User: How does a nanobody grip a surface where exposed hydrophobic side chains lie among charged groups and glycine-rich loops? The target is a bacterial mannose-6-phosphate isomerase type II C-terminal domain-containing protein.

Target sequence: MVPRGPAEDVRLATARLASENRDEHIFHRKVHRSWGSYQEVDAGDRFKVKRFVVRLAGRLSPQAHEHRAEHRIVVRGTARVTRGYETFLLGENQSTYIPPRVPHRLENSGVGSLHLVEVQSGDYLGKDDIVRYDDLYGRA

Starting nanobody: QVQLQESGGGLVQAGGSLRLSCAASGNISDFDAIGWYRQAPGKEREFVAGIIRTFTEYADSVKGRFTISRDNAKNTVYLQMNSLKPEDTAVYYCAAIVSLSYKVYWGQGTQVTVSS

This is the structural model for those sequences.
């Protein structure tokens, strides 16, 4: 048996997923936004897991969700979180919880890239479960 | 508006130490981040270290060797660089993020050269 290199192993795993034509391909697809990117990395009944990368000076618009809660863990960097009317910092290895229907905003407050993992939990996790606010926290 | 003034660069032998300073002035507070990037010739600018209040962050390549600290009374951030290696040779830039404006400010840069 000839040993496979790391790059070949990745190619083989990707080929198997593609040949099965399963939703896992969609879950690994990175989505780019003006503030950075996110990637859905797992999903099941009542949960989704996403990885976010927020660029220097990046921020997500204020938003709320009717049916889901969000649990966020900072993996690298420093985040400023506004939740309702409370604003606080999260550093590496710290976490927070965002209840359903609570307006919130995520900002990269550090001088490096912000990396975090978010677990969404609830009865309905569709992409349309979002209300965005242009200026709720004093910004358009 | 924020102005950043770096100092403390120079030539040092491998294994040596340097301390960089970044003095910040203008509309900036301890709730805003200040840190360091570096750029070696022919390479992209890369993150080195940052501080906001008590939270610090380091690039993997400098963890354990570099320490960032902040003197809020002077609005000055220090980068203590120990166990320096030739690959640390670069122009070091101070950077600040002012949360109210979402604007990144940069200093002029200071050269650090580590000889073997």
């Amino acid at each position: 048996m000839v040993p496979r290199g790391p790059a070949e192993d990745v190619r083989l795993a990707t080929a198997r997923l593609a040949s099965e034509n399963r939703d896992e391909h969609i879950f690994h697809r990175k989505v780019h936004r003006s503030w950075g990117s996110y990637q859905e990395v797992d999903a099941g009944d009542r949960f989704k897991v996403k990885r976010f990368v927020v660029r220097l000076a990046g921020r997500l618009s204020p938003q709320a969700h009717e049916h889901r809660a969000e649990h966020r863990i900072v993996v690298r960097g420093t985040a400023r979180v506004t939740r309702g009317y409370e604003t606080f910092l999260l550093g590496e290895n710290q976490s927070t919880y965002i209840p359903p229907r609570v307006p919130h905003r995520l900002e990269n407050s550090g001088v490096g890239s912000l990396h975090l993992v978010e677990v969404q939990s609830g009865d309905y996790l569709g992409k349309d479960d979002i209300v965005r606010y242009d200026d709720l926290y004093g910004r358009a | 508006q924020v102005q950043l003034q770096e100092s403390g660069g120079g030539l040092v032998q491998a294994g040596g130490s340097l301390r960089l300073s970044c003095a910040a002035s203008g509309n900036i507070s301890d709730f805003d981040a200040i840190g360091w990037y570096r750029q070696a010739p022919g390479k992209e600018r890369e993150f080195v270290a940052g501080i906001i209040r008590t939270f610090t962050e380091y690039a993997d390549s400098v963890k354990g060797r570099f320490t960032i600290s902040r003197d809020n009374a002077k609005n000055t951030v220090y980068l203590q660089m120990n166990s320096l290696k030739p690959e640390d040779t670069a122009v070091y830039y101070c950077a600040a993020i002012v949360s109210l404006s979402y604007k990144v400010y940069w200093g002029q840069g200071t050269q650090v050269t580590v000889s073997s």

Reply: It has to cover the greasy patches without stranding polar groups. Initially, binder I52 and F55 cover target T78 and L89, while binder Y37, F47 and I97 surround target V111. Numbering is sequential along each chain, not an antibody scheme. Every structure and outcome here is a computed view of the interface, not a laboratory measurement.

User: What do F31->L, Y58->N and S99->T do to the binder?

Reply: This mutant is predicted to be strongly deleterious. F31 in CDR1 has a backbone hydrogen bond with target R80, while Y58 and S99 only graze target R76 and R80, respectively. The mutant cannot be placed reliably, and those modest contacts do not explain the loss.

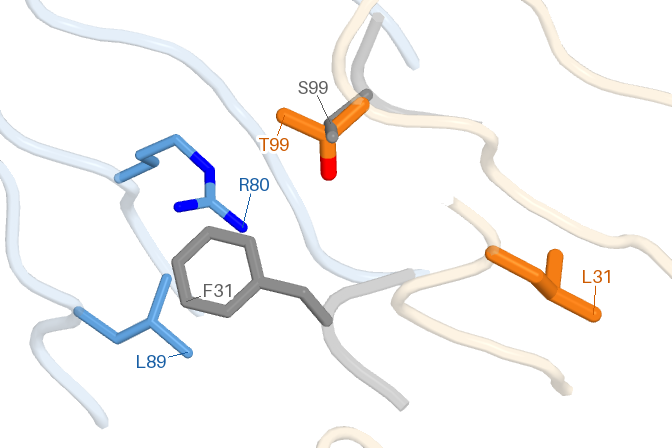
S99->T and F31->L near target R80 and L89, with old side chains gray, new ones orange and target residues blue. These views use one predicted model apiece and draw its polar contacts as dashes; only those that persist from model to model count as bonds in the text.

User: What about D32->E with I97->L?

Reply: The pair makes a much poorer predicted binder. D32 has no lasting partner, but I97 in CDR3 rests against target L56 and V111. Leucine branches differently and may fit less well here, though no dependable pose shows what either new residue does.

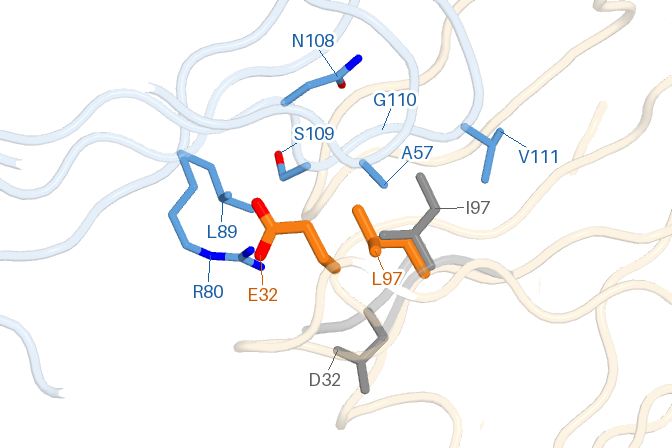
I97->L and D32->E overlaid on the parent pose, near target A57, R80, S109 and V111.

User: And A33->S with I52->V?

Reply: That is predicted to be deleterious. A33 lies against target G110, and I52 in CDR2 spans target T78, L89 and S109. Valine might cover less of that patch, but the new contacts are uncertain and neither substitution is tested alone.

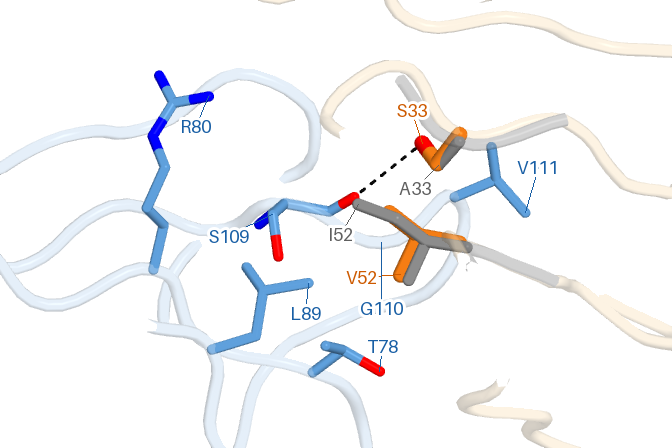
I52->V and A33->S beside target T78, L89, S109 and G110.

User: How do I34->K, G35->Q and L100->P fare?

Reply: They are predicted to be highly deleterious. I34 and G35 brush target V111, and L100 brushes target R139. The mutant has no settled placement. Long polar side chains may disturb the nanobody's own packing, or proline may distort CDR3.

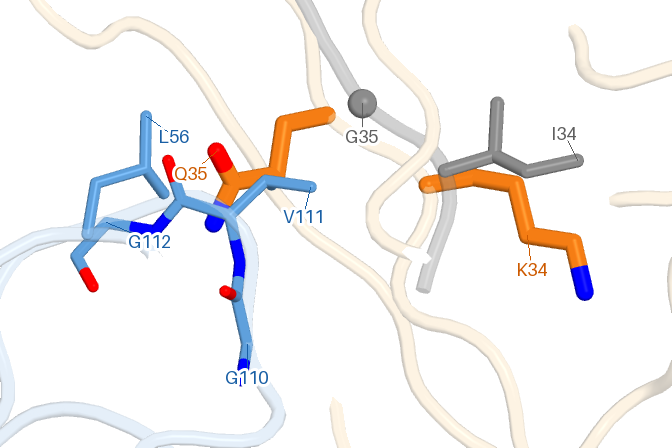
G35->Q and I34->K overlaid on the parent pose, near target L56, G110 and V111.

User: What happens with A33->S and Y102->R?

Reply: This is a much better predicted binder, and it becomes the parent sequence. Y102 in CDR3 touches target R59 and hydrogen-bonds to target E107. Arginine keeps the R59 contact, forms a salt bridge with E107 and hydrogen-bonds to the target backbone at A57, G58 and N108. Its several donors plausibly suit this cluster of acceptors. S33 still sits on target G110, and binder L100 gains contact with target A140. The contacts point toward arginine, but the gain belongs to the pair.

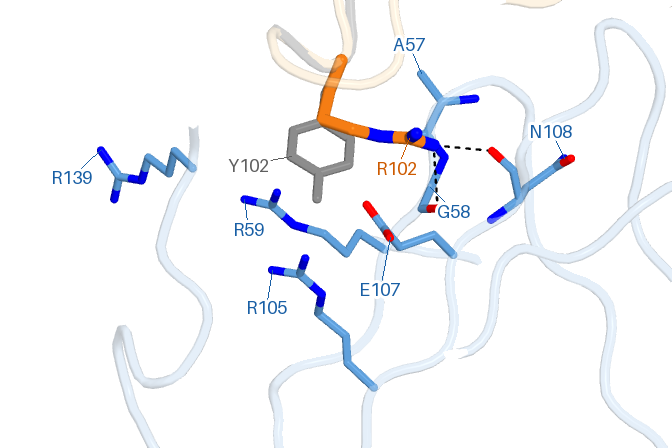
Y102->R among target A57, G58, R59, E107 and N108.

User: On that parent sequence, what about I28->L and T54->R?

Reply: The prediction is strongly deleterious. Neither original residue, in CDR1 or CDR2, touches the target consistently, and the mutant has no trustworthy pose, so contacts leave this unexplained.

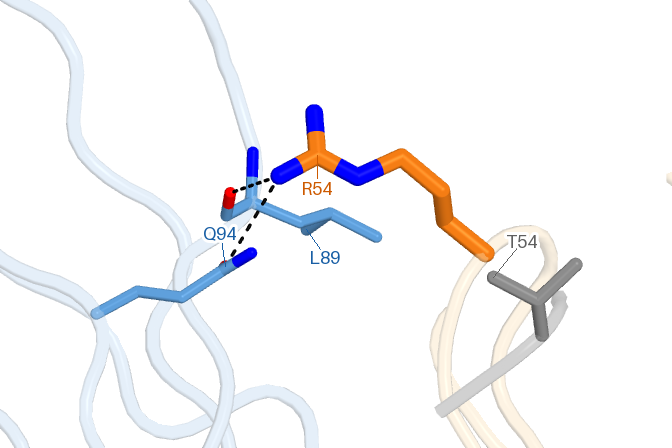
T54->R near target L89 and Q94.

User: Suppose D32->E, I52->V and I97->L come together?

Reply: They are predicted to be beneficial, and all three join the parent sequence. Where D32 has no steady partner, the longer E32 reaches a salt bridge with target R80 and a hydrogen bond with target S109. V52 keeps target T78 and S109 but loses L89, and L97 shifts from target L56 and V111 to A57 and S109. Each substitution appears earlier in a poorer mutant, so context seems to matter, perhaps because binder R102 now anchors the interface.

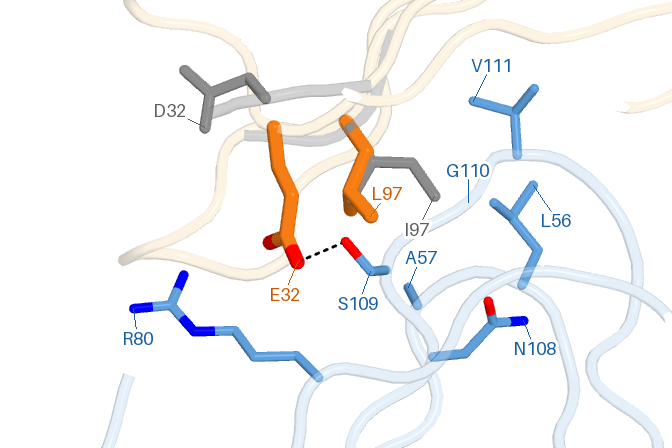
I97->L and D32->E with target L56, A57, R80, S109 and V111.

User: What of R53->L with S101->G?

Reply: The mutant is a far poorer predicted binder. R53 in CDR2 leans on target L89, whereas L53 meets target G84, Y85 and P103 because the nanobody docks differently. Position 101 has no stable contact either way, although glycine could loosen CDR3.

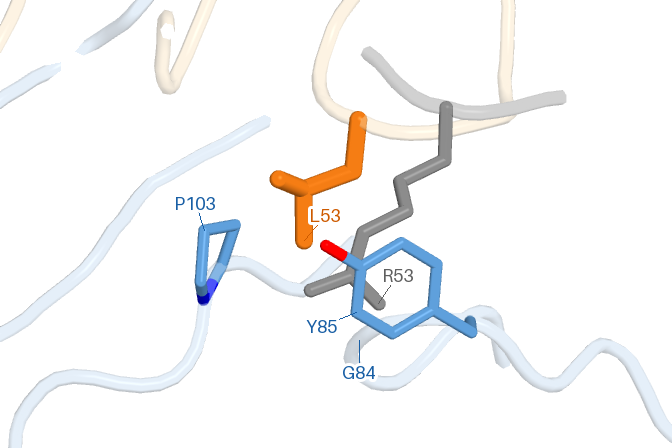
R53->L near target G84, Y85 and P103, with the parent binder overlaid on the mutant's pose.

User: And R53->E with S99->R?

Reply: This pair is predicted to be beneficial and is carried into the parent sequence. E53 retains the contact with target L89 and adds a salt bridge to target R80, while binder V52 regains L89. Position 99, which only skims R80 as serine, now puts a positive charge near it. The new salt bridge may outweigh that repulsion, though the substitutions are not separated.

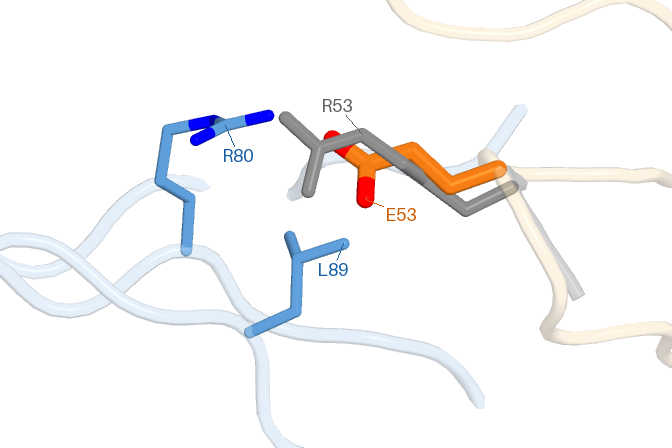
R53->E beside target R80 and L89.

User: How about S33->R and R102->G?

Reply: Together they are predicted to be severely deleterious. In the parent sequence, S33 hydrogen-bonds to the backbone of target S109 and V111, where arginine may be too bulky. Glycine at 102 removes the side chain that pairs with target E107. No reliable pose emerges to distinguish these explanations.

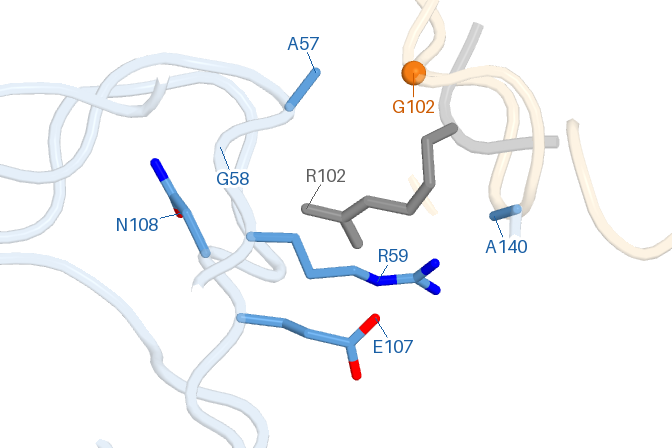
R102->G overlaid on the parent pose, near target A57, G58, E107 and N108.

User: What do E53->F, F55->S and R102->F give?

Reply: A much poorer predicted binder, with no clear docking position. Phenylalanine cannot reproduce the salt bridges of E53 to target R80 or of R102 to target E107. Serine at 55 also lacks the ring that covers target T78, L89, G91 and Q94. Any of these losses could matter.

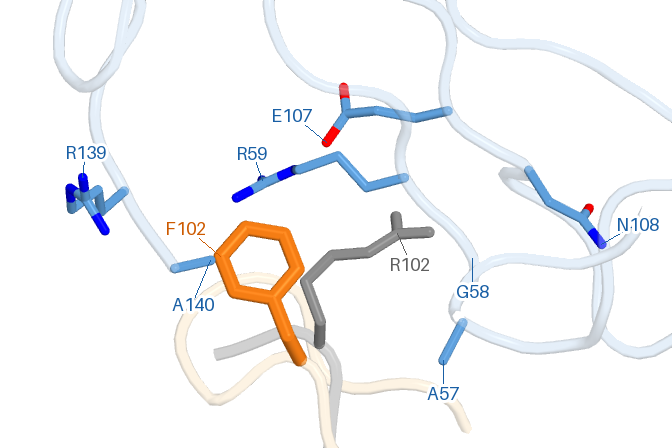
R102->F overlaid on the parent pose, near target A57, R59, E107 and N108.

User: And S33->L, G35->S and V104->P?

Reply: This mutant is predicted to be strongly deleterious, and its contacts are unresolved. Leucine replaces a small hydroxyl-bearing residue beside target G110, serine adds a side chain near target V111, and proline replaces the valine resting on target L56. Crowding and a strained CDR3 backbone are both plausible.

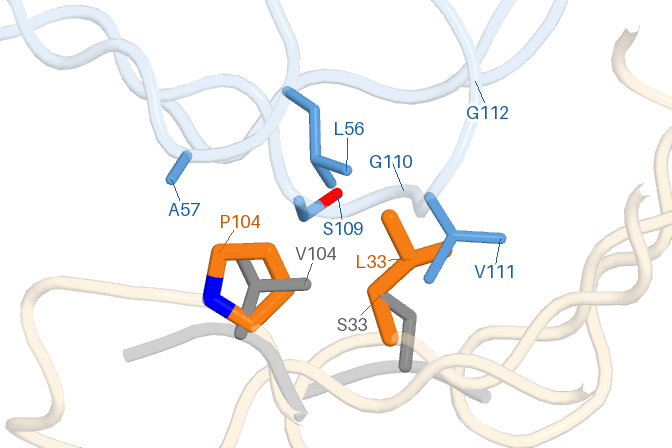
S33->L and V104->P overlaid on the parent pose, near target L56, S109, G110 and V111.

User: What happens with G35->S, V52->Y and A95->G?

Reply: The result is a far poorer predicted binder. Positions 35 and 95 still just skim target V111, while Y52 trades target L89 for G110. Binder E57 gains a hydrogen bond to the backbone of target E92, and binder V104 and W106 reach V111. However, binder S33 loses its packing against G110, and the framework loses both the Y37 hydrogen bond and the F47 contact with V111. The interface seems to shift, with new contacts failing to repay the old.

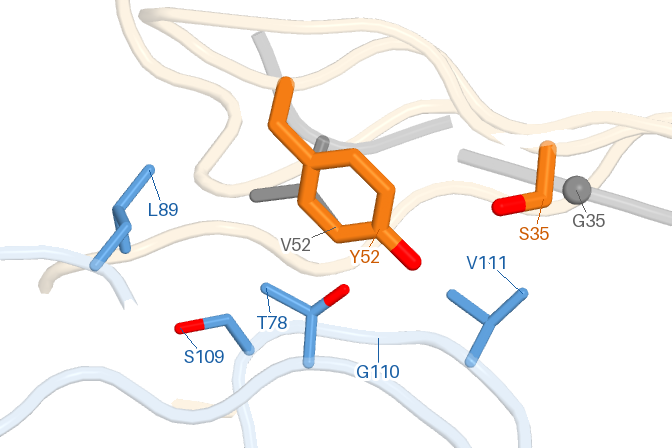
V52->Y and G35->S with target T78, L89, S109, G110 and V111.

User: What about G35->H with F55->Y?

Reply: They are predicted to be highly deleterious, despite new hydrogen bonds. H35 bonds to the backbone of target V111, which glycine hardly reaches, and Y55 bonds to target Q94 while losing T78. Meanwhile, binder F47 leaves target G112 and binder D60 loses its salt bridge to target R76. The added bulk may lever the framework away.

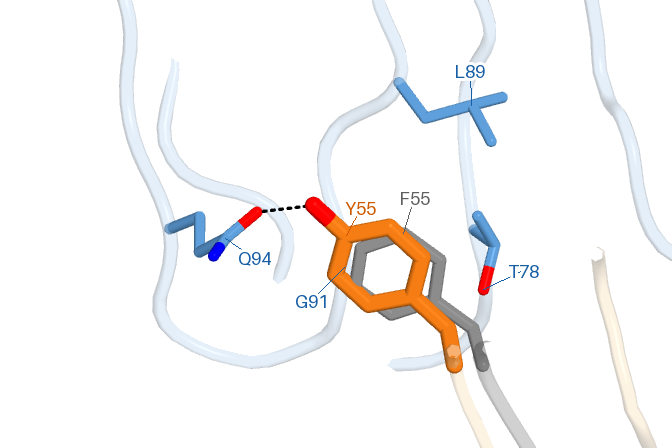
F55->Y beside target T78, L89, G91 and Q94.

User: How do S33->Q and L100->I fare?

Reply: They make a much poorer predicted binder, with no convincing pose. L100 now only grazes target A140, whereas S33 is hydrogen-bonded to the target backbone. An oversized glutamine is therefore the likelier cause, though that is an inference.

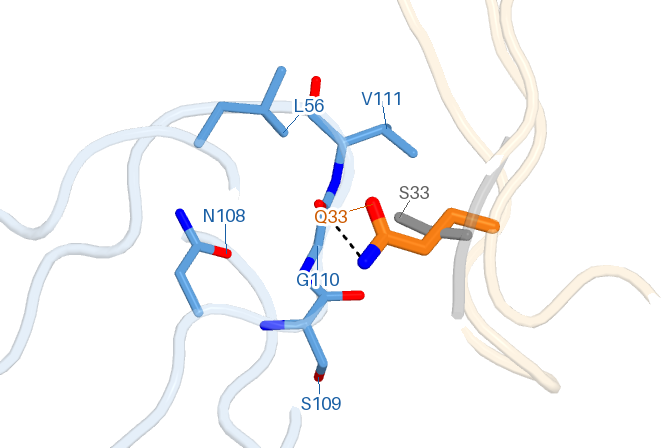
S33->Q near target N108, S109, G110 and V111.

User: And F55->M with E57->A?

Reply: The pair is predicted to be strongly deleterious. Flexible methionine may cover target T78 and L89 less well than the flat ring, and alanine may not reach target G77 as E57 does. The mutant's placement is too uncertain to confirm either idea.

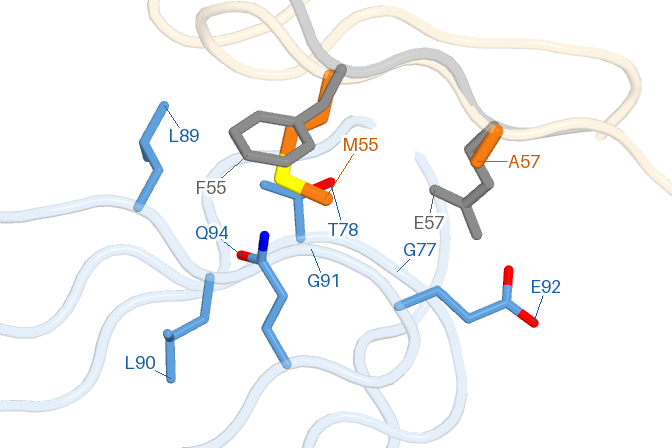
F55->M and E57->A overlaid on the parent pose, near target G77, T78, L89 and Q94.

User: Which design comes out best overall?

Reply: The one carrying D32->E, A33->S, I52->V, R53->E, I97->L, S99->R and Y102->R. It is a far better predicted binder than the start, with a confidently modelled interface.

Final sequence: QVQLQESGGGLVQAGGSLRLSCAASGNISDFESIGWYRQAPGKEREFVAGIVETFTEYADSVKGRFTISRDNAKNTVYLQMNSLKPEDTAVYYCAALVRLSRKVYWGQGTQVTVSS

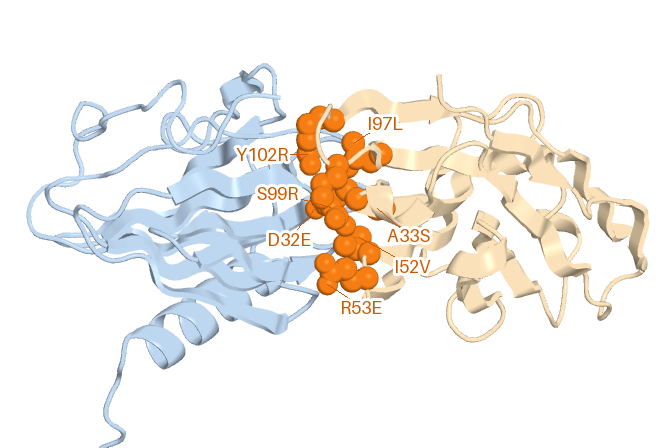
The whole final complex, with the target pale blue, the binder pale orange and side chains that differ from the start as orange spheres.

User: So what does this target want from a binder?

Reply: The predictions favor matched charges around compact hydrophobic contacts. On the binder, that means arginine at 102 for target E107 and the nearby backbone, glutamates at 32 and 53 for target R80, and aspartate at 60 for target R76. A small serine at 33 suits the target backbone at S109 and V111. Binder V52 and F55 cover target T78 and L89, framework Y37 and F47 hold target V111, and binder L97, V104 and W106 cover target A57 or L56.

The predictions disfavor mutants with bulky residues at 33 or 52, or with replacements for G35, F55 or R102, and extra hydrogen bonds do not appear to offset lost framework contacts. Because these substitutions all come in groups, each preference is an inference that may depend on the surrounding sequence.